# Side-chain replacements in a minibinder directed at a YbaK domain

The target is a YbaK/aminoacyl-tRNA synthetase-associated domain-containing protein from the Microgenomates group, possibly represented here by a single domain.

Target sequence: MNPQTIKQYIKNKNLDVEFFEHRDIDALTTNGAVLATGAKPENILKVLLFIDNGGNKAIAVIQGSRKVDTKKIPGLKKPDLASPDQVKKFLNGQIGGLAPIALPDGIKKIIDKGILELDFVYGSGGSRYTSIKLNPKIILEQPNCMIMDIAKE

Starting minibinder, 64 residues: MDEFEALIAAAAKEMKSADQREFFYEYMLEFYKLLKKLGFSKKEIKKILKEAAKELKEYFKYLY

A model of the two together, with the target as the first chain:
């Protein structure tokens, strides 16, 4: 994925999603994303690809203020966060630039329940220098989504 | 080089590989310059850089 892929997805599905660029503000870290968006960490999403030794995959979507408990990810055994090469291979994306939408249909998306309590969230627009603002329920319109409690305490 | 630039450089030397050190240094330095440009106090900058460095180190456990 890249910014053009995200813009095209928004247009094709006629989604109520705002897309914007934040030139010179790298949103790789949660604090960078806070500066780029003006949002609090709890309103910023992290999109993380996890892979186990068997090649089973899951995409976790969680607030920037929280951490994923990998033991709570269903169907994976001792998963690790994907490497940069794996993110490029399976998502055609970069770390810190994964949007919560336009994700591959065939990879399960584990949406942390805390996100759905928010009116709006911010995610990557397909690069470290682009963002989207959306109602988190839009993420659930993708195939293979499930809502779970995957956060560490 | 000021005190924060020196601290960032010293922290970068703690990284395990040359690629990690270069990435860490470049990102943290640019982030520091941005925080100065935006007018953050020295106390605020120290806190924000510490948090960002911690998050980058978690990424490096899996990235490099």

The site comprises a target loop (D24 to T29), the following helix (T30, N31, G32, L35), and nearby residues including K67, L81, P84 and I95. The binder faces it with its second and third helices and adjoining loops. Binding has not been measured, and all structures and outcomes here are computational predictions. Each variant is made from, and compared with, the best design so far, called the working design.

## 1. E55→Q

Binder E55, on helix 3, lies against target T29 and hydrogen-bonds to both the backbone and side chain of T30. With glutamine, the variant underperforms in silico and is set aside. It has no reliable placement on the target. A likely reason is that a carboxylate accepts hydrogen bonds through both oxygens, whereas the neutral amide exchanges one acceptor for a donor.

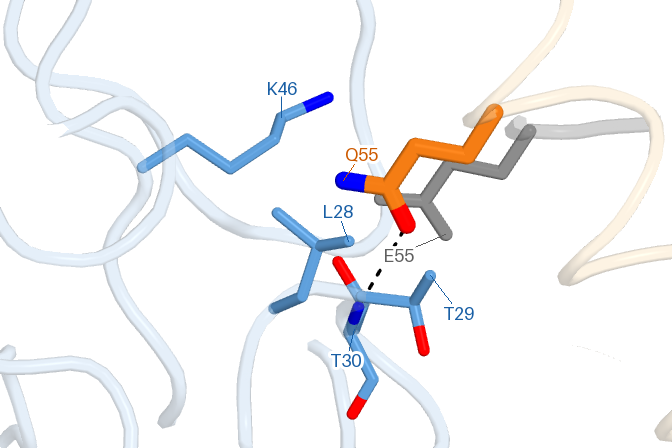
E55→Q near target L28, T29, T30 and K46, with the old side chain gray, the new one orange and target residues blue. Throughout, dashed lines are the polar contacts of just the one model drawn; the text follows the consensus of the predictions, so the two can differ.

## 2. E26→N and L63→Y

Binder E26, on helix 2, has no persistent target contact, while L63, in the terminal loop, touches target P84. The calculation favors the pair, which enters the working design. N26 likewise makes no lasting contact, and Y63 covers target S83 as well as P84. The broad ring may suit the proline surface, but neither replacement is tested alone.

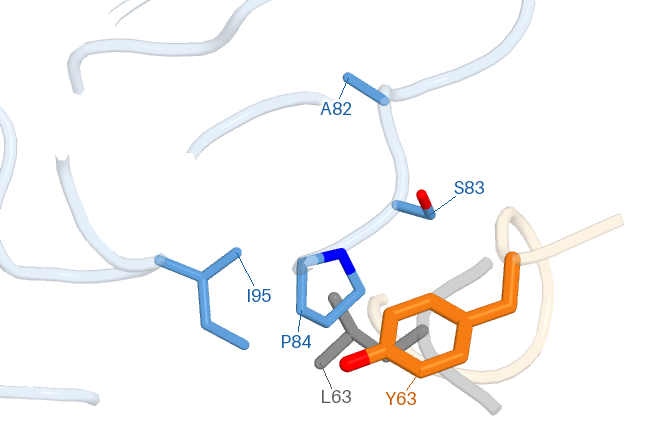
L63→Y with target A82, S83, P84 and I95.

## 3. E55→V and Y62→D

Binder E55 hydrogen-bonds to target T30, and loop residue Y62 rests on target L81. The modelled interaction gets much weaker, and both replacements are dropped. No dependable complex emerges. Valine's side chain cannot form hydrogen bonds, which probably matters given variant 1, although the aspartate may also contribute.

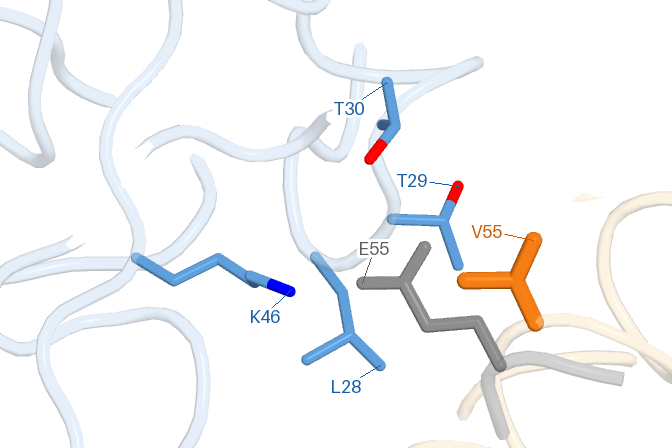
E55→V beside target L28, T29, T30 and K46.

## 4. Y27→T and F31→T

On binder helix 2, Y27 spans target D26, L28 and T29 and hydrogen-bonds to T29, while F31 covers target N31, G32 and L35. This variant is strongly disfavored by the calculation and is not kept. Its position on the target is uncertain. Threonines are presumably too short to fill the space of the rings, though the loss cannot be divided between them.

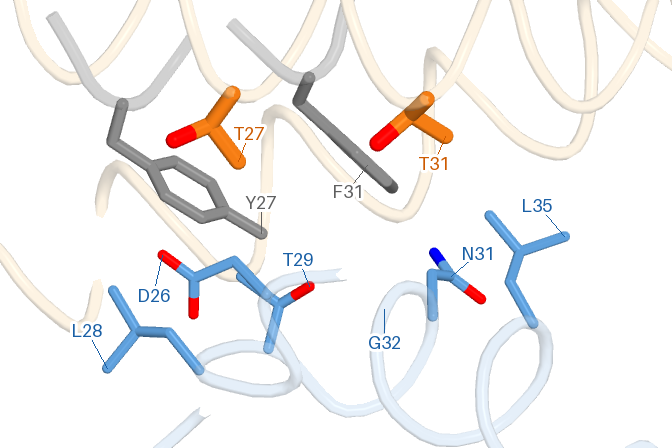
Y27→T and F31→T with target D26, L28, T29, N31, G32 and L35.

## 5. I48→M

Binder I48, on helix 3, sits against target N31. Methionine underperforms in silico, so isoleucine stays. M48 contacts target L35 instead, and binder F31 loses its contact with target G32. In this background, the flexible side chain may give up N31 without adequate compensation.

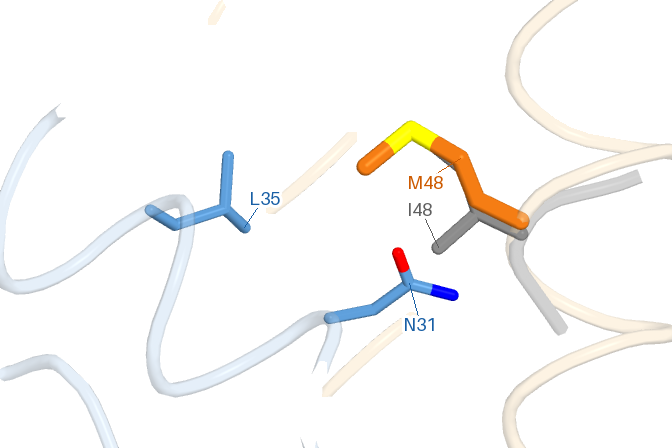
I48→M with target N31 and L35.

## 6. L38→A

Binder L38, on helix 2, only grazes target L35. Shortening it makes the modelled interaction far weaker, and leucine is retained. The variant cannot be placed with confidence. So light a contact hardly explains the loss; leucine may also support the binder's own fold.

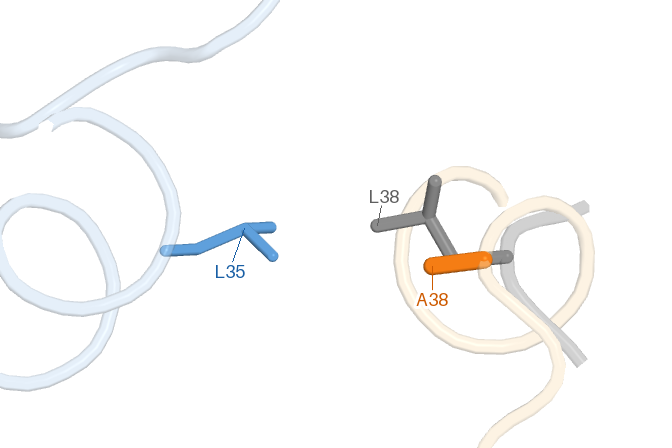
L38→A beside target L35.

## 7. I48→S and E58→D

On binder helix 3, I48 touches target N31, and E58 forms a salt bridge with target K67. The calculation disfavors the pair, leaving the working design unchanged. S48 only brushes N31, and D58 trades the salt bridge for a faint contact with target L81. Binder L34 gains target L35, while binder F31 loses target G32. Both new side chains may lack the necessary reach, even though aspartate preserves the charge.

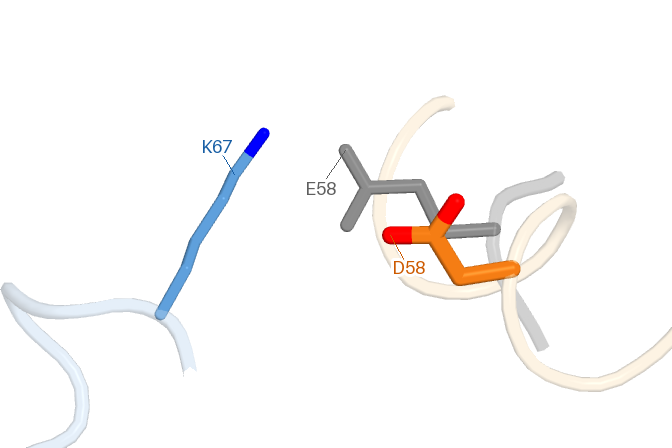
E58→D with target K67.

## 8. Y62→N

Binder Y62 leans on target L81 from the terminal loop. Asparagine outperforms it in silico and is carried forward. N62 lies against target D80 instead. A small neutral amide plausibly suits this acidic neighbor, which might repel the aspartate tried in variant 3.

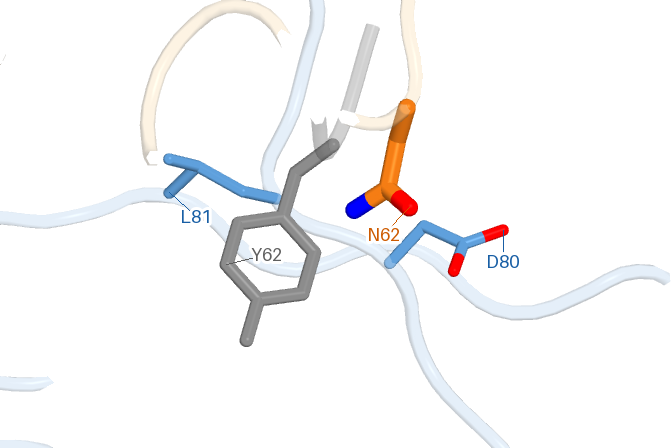
Y62→N near target D80 and L81.

## 9. Y59→V

Binder Y59, on helix 3, nestles among target L48, L81 and I95. The modelled interaction becomes much weaker with valine, which is discarded. The prediction settles on no trustworthy arrangement. Valine is hydrophobic, but probably too short to span this nonpolar patch as the ring does.

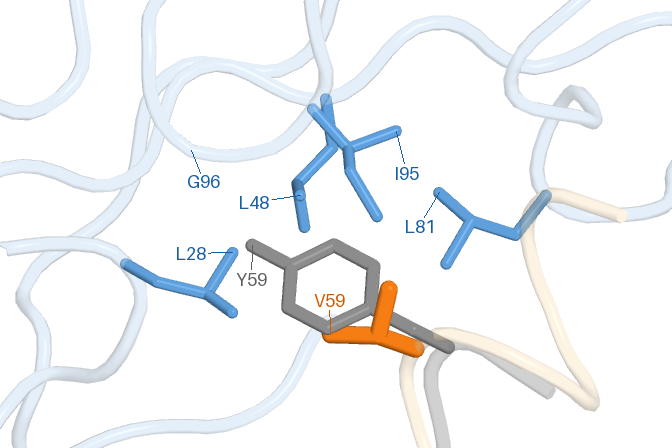
Y59→V, overlaid on the earlier design's pose, with target L28, L48, L81, I95 and G96.

## 10. K46→R and A52→S

On binder helix 3, K46 has no stable target contact, and A52 touches target T29. Together the replacements are favored by the calculation, and both are adopted. R46 finds no steady partner on the target, whereas S52 keeps T29 and adds a hydrogen bond to target N31. A hydroxyl that adds a bond with little bulk is a plausible explanation, but an effect of arginine cannot be excluded.

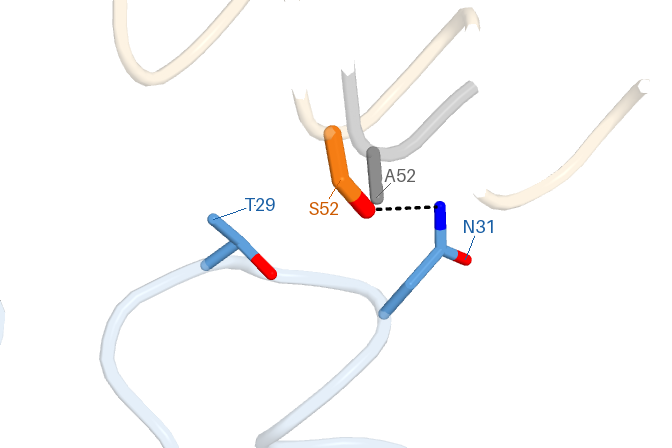
A52→S with target T29 and N31.

## 11. L56→V

Binder L56, on helix 3, contacts target L28. With valine the modelled interaction gets stronger, and this variant becomes the working design. V56 only skims target L28 and T29, so the contacts do not explain the gain.

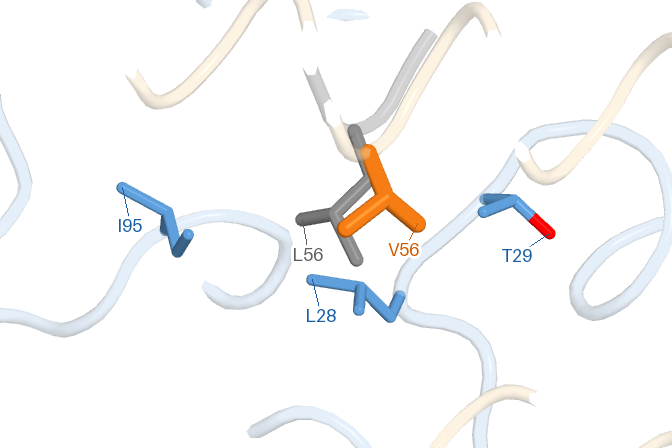
L56→V near target L28, T29 and I95.

## 12. L34→N and F60→Y

Binder L34, on helix 2, meets target I25, and loop residue F60 meets target P84. The variant underperforms by a wide margin in silico and is abandoned. N34 loses I25 and scarcely reaches target D24, while Y60 keeps P84. Elsewhere, binder Y63 regains contact with P84, and binder F23 loses target I95. Losing the nonpolar contact with I25 seems the likelier cause, though it is not isolated.

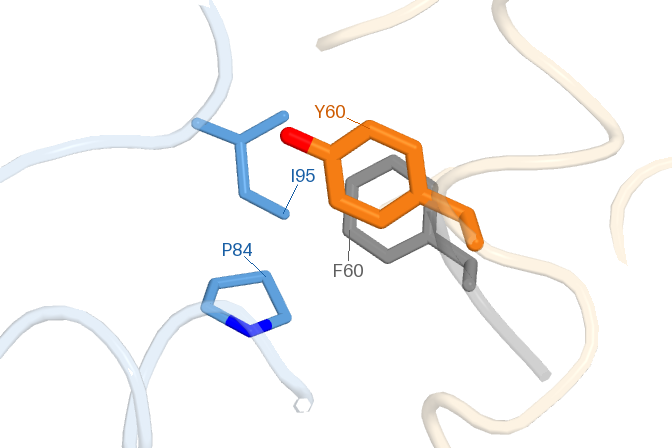
F60→Y with target P84 and I95.

## 13. Y27→V and L34→M

Binder Y27 lies along target D26, L28 and T29, with a hydrogen bond to T29, and binder L34 touches target I25. The calculation heavily disfavors the combination, and neither replacement is kept. V27 retains only L28, whereas M34 still reaches I25. As in variant 4, removal of the tyrosine's ring and hydroxyl is a likely cause, although both variants carry a second replacement.

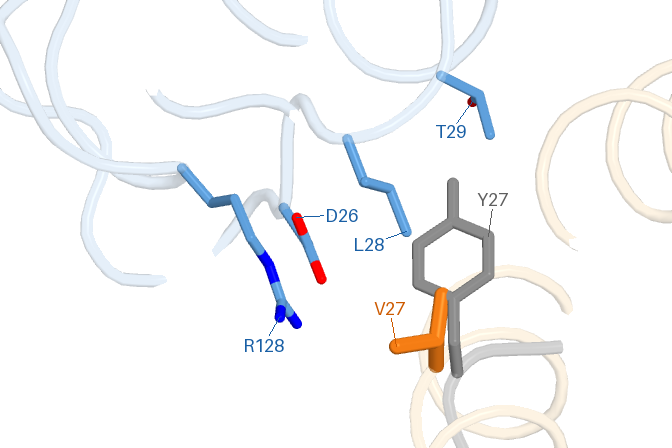
Y27→V near target D26, L28, T29 and R128.

## 14. A53→G

Binder A53, on helix 3, makes no lasting contact with the target. The modelled interaction is essentially unchanged, and alanine remains. G53 makes no lasting contact either. Glycine tends to destabilize helices, but any such cost is not evident here.

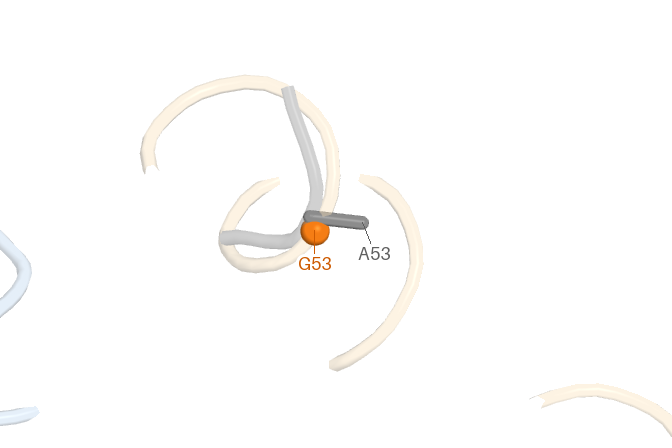
A53→G, with no target residue close enough to draw.

## 15. L34→F and E55→W

Binder L34 contacts target I25, while binder E55 touches target T29 and hydrogen-bonds to T30. In silico, the variant underperforms severely and is rejected. No well-defined complex is predicted. Tryptophan cannot reproduce the carboxylate's hydrogen bonds, and either new ring may crowd the interface.

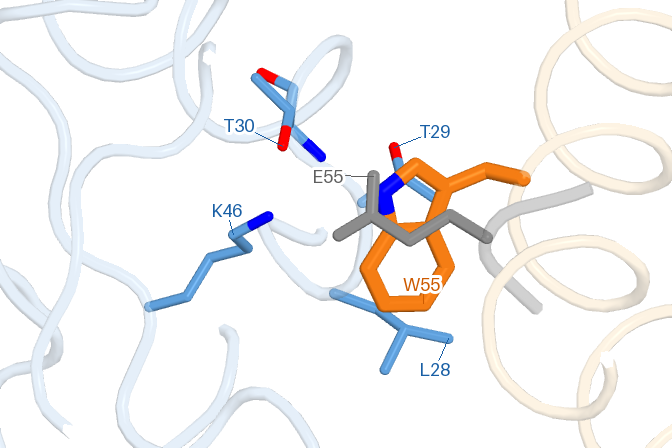
E55→W beside target L28, T29, T30 and K46.

## 16. I48→M

Binder I48 still rests on target N31, but the working design has acquired N62, R46, S52 and V56 since variant 5. This time the calculation shows no clear preference, and isoleucine is kept. M48 touches both target N31 and L35 and makes a backbone hydrogen bond to N31. Binder S52 gains a hydrogen bond to target T29, while binder F31 again loses target G32. Keeping N31 and adding these bonds may offset that loss, suggesting that a replacement's effect depends on its surroundings.

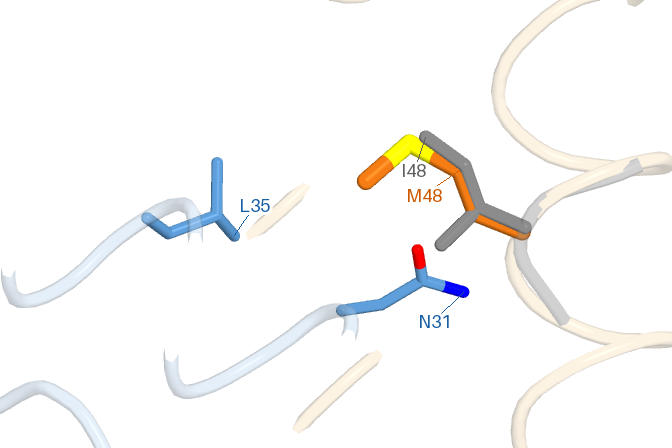
I48→M near target N31 and L35.

## The resulting design and what the predictions favor

The best design is variant 11, which carries E26→N, K46→R, A52→S, L56→V, Y62→N and L63→Y. It far outperforms the starting design in silico, and its interface is predicted with confidence.

Final sequence: MDEFEALIAAAAKEMKSADQREFFYNYMLEFYKLLKKLGFSKKEIRKILKESAKEVKEYFKNYY

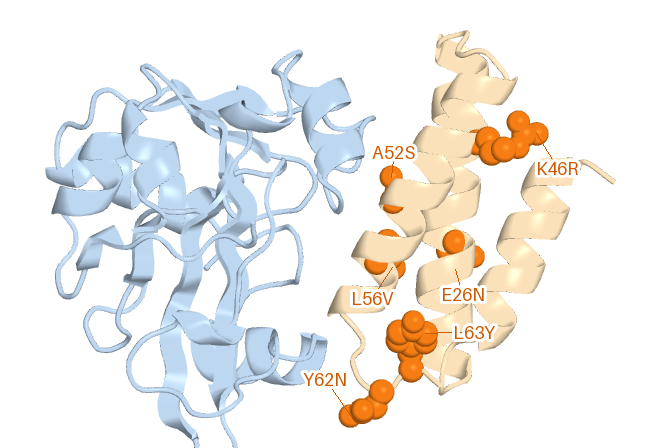
The final complex, with the target pale blue, the binder pale orange and side chains that differ from the start as orange spheres.

The predictions favor a binder that hydrogen-bonds to target T29, T30 and N31 and surrounds those bonds with large nonpolar side chains. Binder position 55 calls for glutamate, since every variant lacking it fares worse. Serine at binder position 52, adopted alongside R46, joins E51 in bonding to target N31, and glutamate at 58 has the length to reach target K67.

The preferred packing comes from binder Y59 on target L28, L81 and I95, binder Y27 along the target loop, and binder F31 on the target helix, supported by the aliphatic binder residues L34, L38 and I48. The evidence for positions 27, 31, 34 and 58 comes only from paired replacements. Smaller side chains are favored at binder positions 56 (valine) and 62 (asparagine).

The calculation argues against removing the carboxylate at 55, shrinking the rings at 27, 31 and 59, placing small polar residues at 34 or 48, and trimming L38 merely because its contact looks slight.